Q: What surface does this nanobody cover on its target, an integrase arm-type DNA-binding domain-containing protein from Gammaproteobacteria?

Target: MEKRFKFTTTKIASLPPNDPDSRSTEAEYSCSELSGFKILVGKNGRKKWLVRYTLNGKKGSASLGIFPALLRNSMEL

Starting nanobody: QLQLVESGGGLVQAGGSMRLSCAASGFSFIVYSGWHRQAPGKQRELVAKIFVGIPAYDDSVKGRFTISRDNTKNTVYLQMNSLKVEDTAVYYCAAFAITYDDPGYYWGQGTQVTVSS

Predicted starting complex, target first:
Amino acid sequence: MEKRFKFTTTKIASLPPNDPDSRSTEAEYSCSELSGFKILVGKNGRKKWLVRYTLNGKKGSASLGIFPALLRNSMEL
Amino acid sequence: QLQLVESGGGLVQAGGSMRLSCAASGFSFIVYSGWHRQAPGKQRELVAKIFVGIPAYDDSVKGRFTISRDNTKNTVYLQMNSLKVEDTAVYYCAAFAITYDDPGYYWGQGTQVTVSS
Repeated sequence: MEKRFKFTTTKIASLPPNDPDSRSTEAEYSCSELSGFKILVGKNGRKKWLVRYTLNGKKGSASLGIFPALLRNSMEL
Repeated sequence: QLQLVESGGGLVQAGGSMRLSCAASGFSFIVYSGWHRQAPGKQRELVAKIFVGIPAYDDSVKGRFTISRDNTKNTVYLQMNSLKVEDTAVYYCAAFAITYDDPGYYWGQGTQVTVSS
């Protein structure tokens, strides 16, 4: 599975659960259209929106909610 | 339904100031907001952006332009001070948003800014 791609609802929905034997809890996929915008897929197949950023040389991240049910609890940035 | 509506453009003398507005409607969550501009015969270029609440600017406008966002009005602003003739361009509001459809970029129709000497 391509780790960087144009995000669409259909493509994100088709992402496989993370390998249960992986050392990482979640598999990370990058949006090709917006640097730092990610979808993380857990071992149970749960998908969440994430942004990663650098501020003053320090890395940070923010969770934006659970795919696809973002509409009711959207975070405004 | 998903709409970015720009306002505030026009004619201004060099050294002057102008504030552009971009009102967003129909979006549930905007991840990125930005202002781009396109001068005659040139490619569209990023001027200023807000990503995860962090503003960033093209070097040509640093110290002169300020991007800001009013979340209560779902509106993004570009305050342009110390305007120069080379700032003359069509300015486009852009947003990258998560919606009930595909996430993606949305663009305004553009507003003309003309700086006269």

A: It covers a largely hydrophobic face of strands and loops, along with the target's C-terminal tail. Numbering is sequential along each chain. All structures and binding effects here, however plausible, are predicted rather than measured.

Q: What does p.Ser28Asn do?

A: Ser28, in the binder's CDR1, grazes target Leu71 and Ser74. The variant comes out about level in the prediction, so the start remains the baseline, the best design so far. Asparagine meets target Ala69 and Leu70 and hydrogen-bonds to the Leu70 and Ser74 backbones, without evident net benefit.

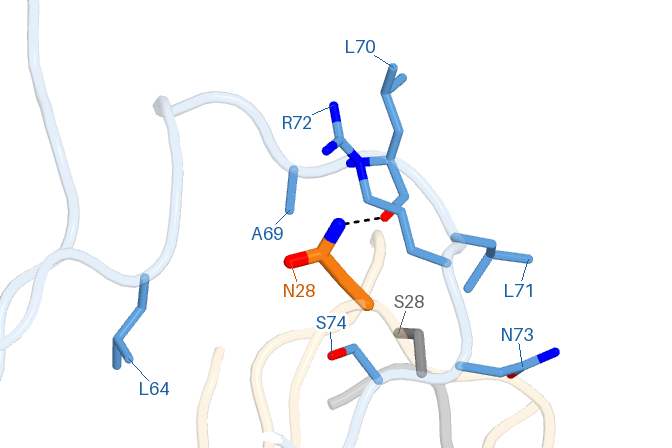
Binder p.Ser28Asn, old side chain gray and new orange, with target residues including Ala69, Leu70 and Ser74 in blue. Throughout, dashed lines are the polar contacts of just the one model drawn; the description keeps to bonds found in a majority of the models.

Q: And p.Ser28Tyr with p.Asp101Arg and p.Pro103Leu?

A: Besides Ser28, this changes CDR3, where Asp101 brushes target Thr9 and Pro103 rests against target Phe7 and Trp49. The trio comes out behind. No reliable pose emerges, and no single mutation can be blamed.

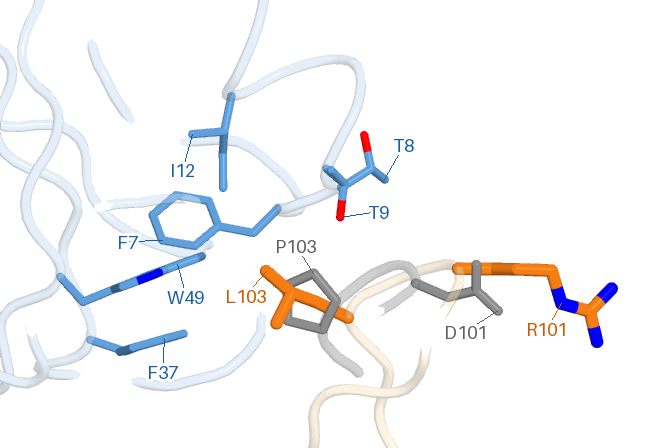
Binder p.Pro103Leu and p.Asp101Arg with target Phe7, Thr9 and Trp49.

Q: What about p.Ser28Ala?

A: Replacing that lightly touching serine comes out ahead in the prediction and sets a new baseline. Alanine only skims target Arg72, Ser74 and Met75, so contacts do not explain the gain.

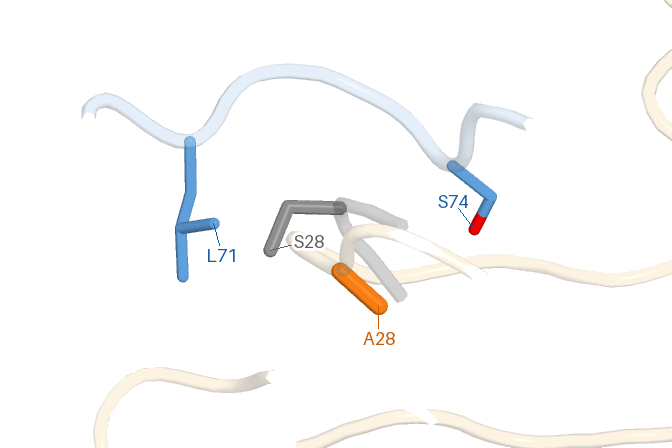
Binder p.Ser28Ala with target Leu71 and Ser74.

Q: How does p.Phe96Ile fare?

A: CDR3's Phe96 lies against target Glu33, Leu34 and Phe37. This step falls far behind, with no dependable pose. A smaller, branched side chain probably cannot reproduce the ring's broad contact.

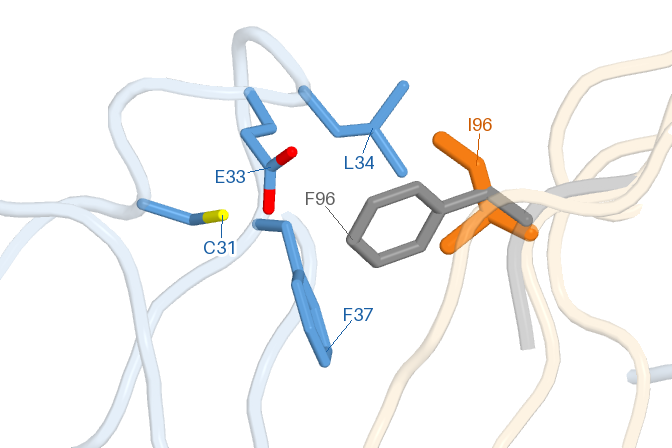
Binder p.Phe96Ile, laid onto the earlier pose, with target Glu33, Leu34 and Phe37.

Q: And p.Ile54Tyr?

A: Ile54, in CDR2, touches Tyr53 and Leu55 on a target strand. The prediction puts tyrosine behind. Its placement is uncertain, but the ring may be too bulky here.

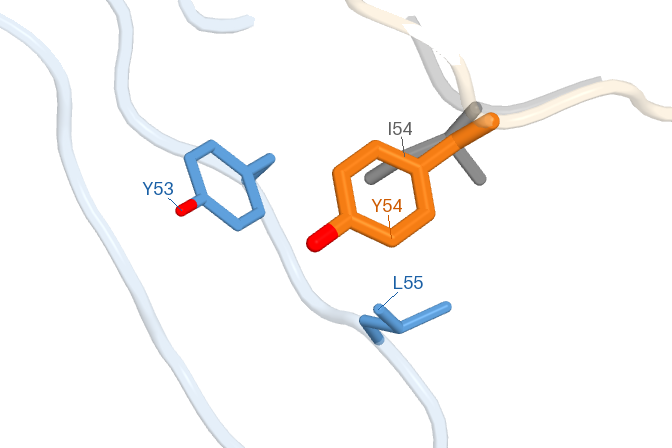
Binder p.Ile54Tyr, laid onto the earlier pose, with target Tyr53 and Leu55.

Q: What happens with p.Phe96Tyr?

A: The ring against target Glu33, Leu34 and Phe37 gains a hydroxyl, and the design comes out far behind, without a trustworthy pose. Taken with isoleucine, this suggests a site sensitive to both shape and polarity.

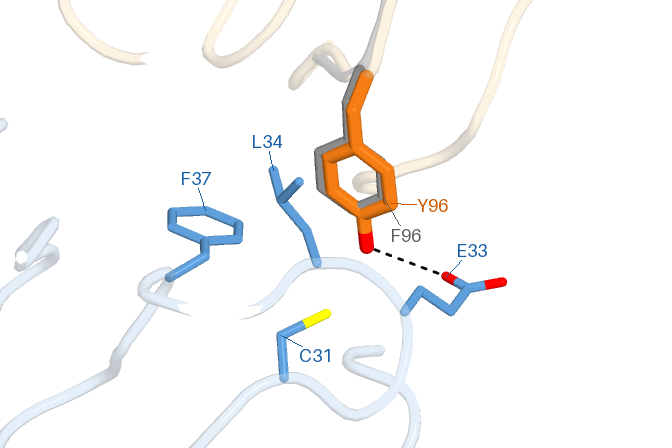
Binder p.Phe96Tyr with target Cys31, Glu33, Leu34 and Phe37.

Q: What about p.Gly26Leu, p.Phe27Gln and p.Asp102Arg together?

A: In the binder, Gly26 has no stable contact, Phe27 touches target Leu71 and Arg72, and Asp102 meets target Thr8 and hydrogen-bonds to Thr9's backbone. The combination lands far behind, its pose unresolved. Arginine's side chain cannot accept that hydrogen bond, but any of the three could be responsible.

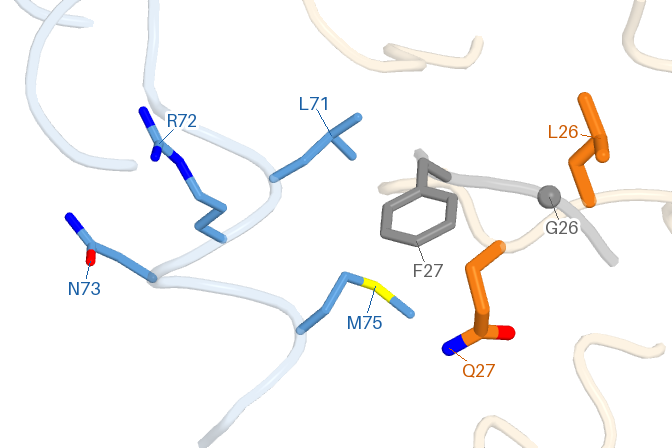
Binder p.Phe27Gln and p.Gly26Leu with target Leu71, Arg72 and Met75.

Q: And p.Phe51Val?

A: CDR2's Phe51 bridges the target's Leu34 and Val51. The mutation comes out far behind in the prediction. No pose is convincing, though valine is plausibly too short to span those hydrophobic residues.

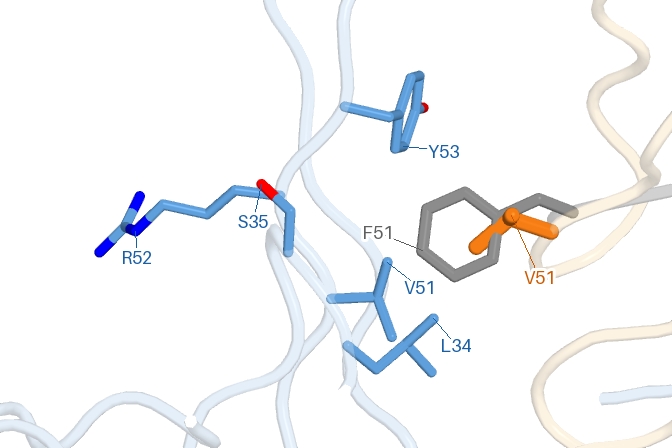
Binder p.Phe51Val with target Leu34, Val51 and Tyr53.

Q: What does p.Tyr105Trp do?

A: Tyr105, in CDR3, leans on target Glu33 and hydrogen-bonds to its backbone. Tryptophan comes out ahead and joins Ala28 in the baseline. It keeps both interactions and reaches target Leu34, while binder Val31 picks up target Leu64. The larger ring probably buries more hydrophobic surface.

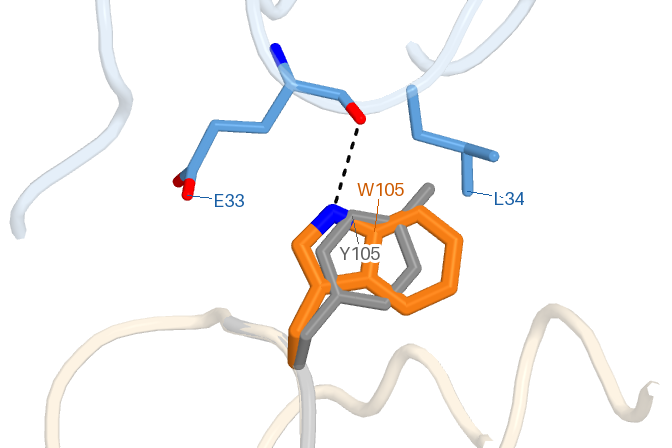
Binder p.Tyr105Trp with target Glu33 and Leu34.

Q: How about p.Gly26Ala, p.Val31Leu and p.Asp102Arg?

A: Binder Gly26 now grazes target Met75, Val31 sits against target Leu34, Phe37 and Leu64, and Asp102 touches target Thr8 and hydrogen-bonds to Thr9. The prediction leaves this step far behind, with no reliable pose. Crowding or lost hydrogen bonds could contribute, but the effects cannot be separated.

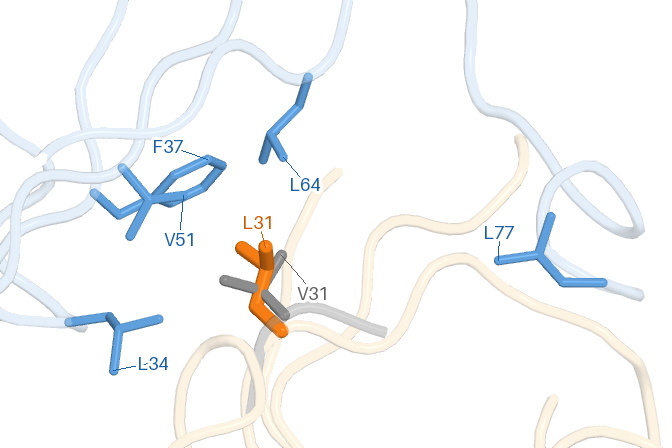
Binder p.Val31Leu with target Leu34, Phe37 and Leu64.

Q: And p.Gly26Ile?

A: Only the glycine near target Met75 changes, and the design comes out far behind. Isoleucine finds no lasting contact. Perhaps CDR1 needs a backbone shape that glycine adopts more easily.

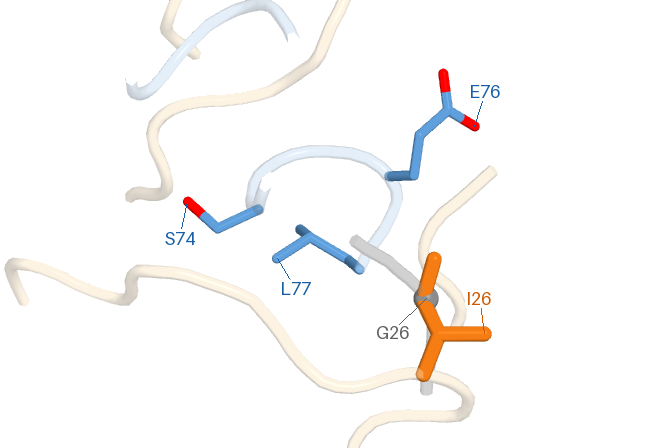
Binder p.Gly26Ile with target Ser74, Glu76 and Leu77.

Q: What comes of p.Ile30Pro?

A: The backbone of CDR1's Ile30 hydrogen-bonds to that of target Glu76. Proline ends up far behind in the prediction and holds no steady contact. It lacks an amide hydrogen and restricts the backbone, either of which could disrupt the pairing.

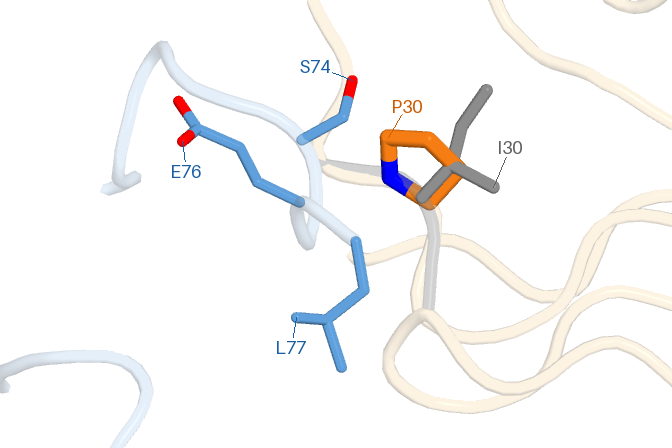
Binder p.Ile30Pro with target Ser74, Glu76 and Leu77.

Q: And p.Gly26Tyr?

A: Swapping the glycine by target Met75 for tyrosine comes out far behind. The ring reaches target Ser74 and Leu77, while binder Phe96 loses target Glu33. Replacements trail with or without new contacts, again suggesting that loop shape matters.

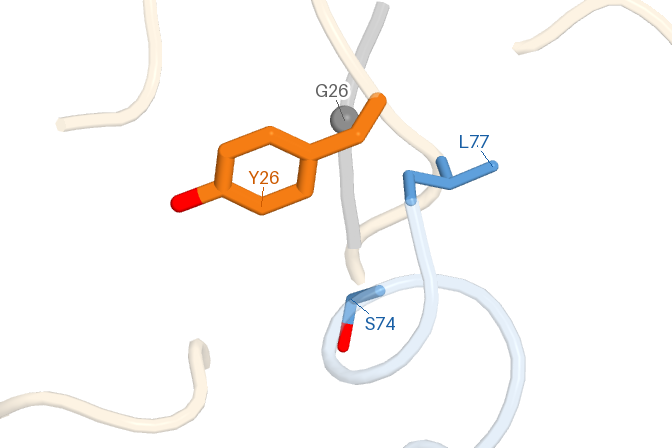
Binder p.Gly26Tyr with target Ser74 and Leu77.

Q: How does p.Phe27Ile fare?

A: In this baseline, CDR1's Phe27 has no persistent target contact. Isoleucine comes out ahead in the prediction and is carried forward. It merely brushes target Leu71, leaving the reason unclear.

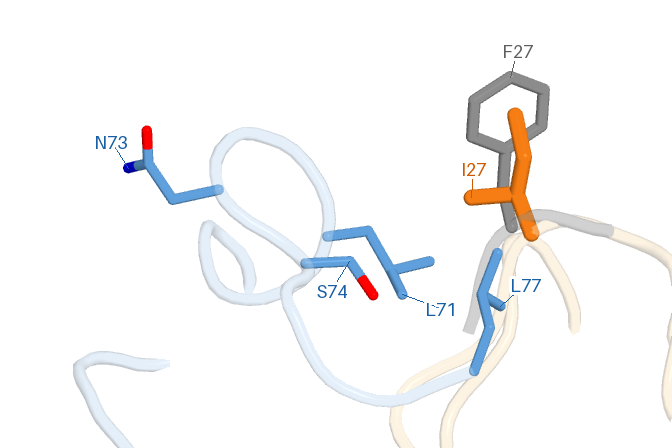
Binder p.Phe27Ile with target Leu71, Asn73 and Ser74.

Q: What about p.Ser33Ile, p.Ala56Ser and p.Tyr100Glu?

A: CDR1's Ser33 and CDR2's Ala56 lack stable contacts, while CDR3's Tyr100 rests on target Leu71. The set comes out ahead and enters the baseline. Ile33 meets target Leu77, Ser56 stays unengaged, and Glu100 only grazes Leu71. The new hydrophobic contact may help, but its contribution is not isolated.

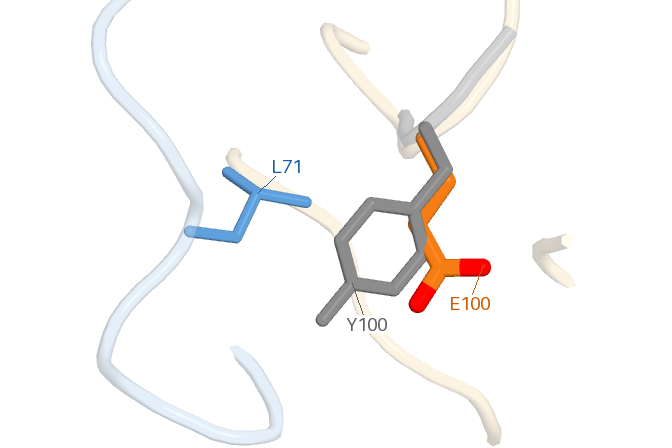
Binder p.Tyr100Glu with target Leu71.

Q: And p.Ala28Phe, p.Ile33Thr and p.Ile54Arg?

A: Binder Ala28 now shares backbone hydrogen bonds with target Ser74 and Glu76, Ile33 touches target Leu77, and Ile54 touches target Tyr53 and Leu55. This step comes out far behind. Phe28 gains target Asn73 but drops the Glu76 bond, Thr33 loses Leu77, and Arg54 loses Tyr53. These losses plausibly add up, though their shares are unknown.

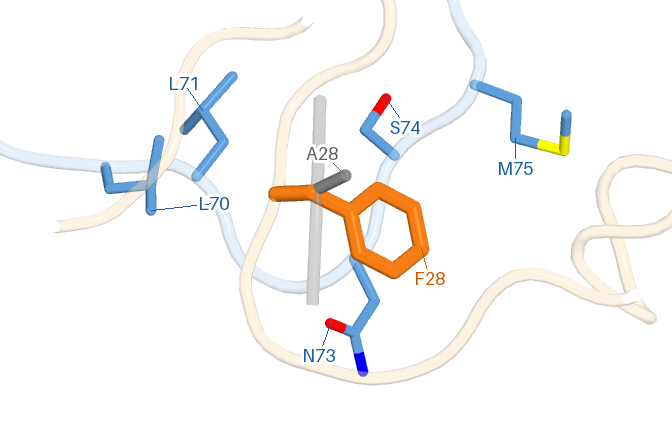
Binder p.Ala28Phe with target Asn73, Ser74 and Met75.

Q: Which design leads overall?

A: The one carrying p.Phe27Ile, p.Ser28Ala, p.Ser33Ile, p.Ala56Ser, p.Tyr100Glu and p.Tyr105Trp. It comes out far ahead of the start in the prediction, with a confidently modelled interface.

Its sequence: QLQLVESGGGLVQAGGSMRLSCAASGIAFIVYIGWHRQAPGKQRELVAKIFVGIPSYDDSVKGRFTISRDNTKNTVYLQMNSLKVEDTAVYYCAAFAITEDDPGWYWGQGTQVTVSS

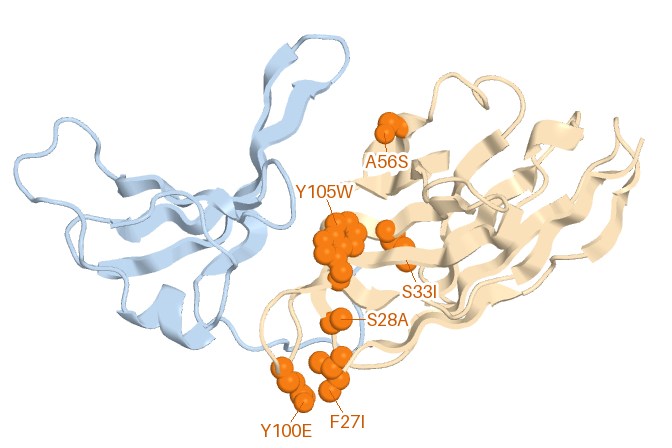
The whole final complex, target pale blue and binder pale orange, with side chains that differ from the start as orange spheres.

Q: So what does this target want from a binder?

A: The predictions favor closely fitted hydrophobic side chains around target Leu34, Phe37 and Val51: phenylalanine at binder positions 51 and 96, and tryptophan at 105. Isoleucine at binder position 54 suits target Tyr53 and Leu55. Binder Val31, Pro103 and the hydrogen-bonding Asp102 also look worth keeping, though they change only in combinations.

Along the target's tail, the predictions favor a CDR1 that pairs backbone to backbone, with Gly26, Ile27, a small Ala28 and possibly a hydrophobic residue at 33. They disfavor bulk at 26, proline at 30, valine at 51, tyrosine at 54, and either isoleucine or tyrosine at 96.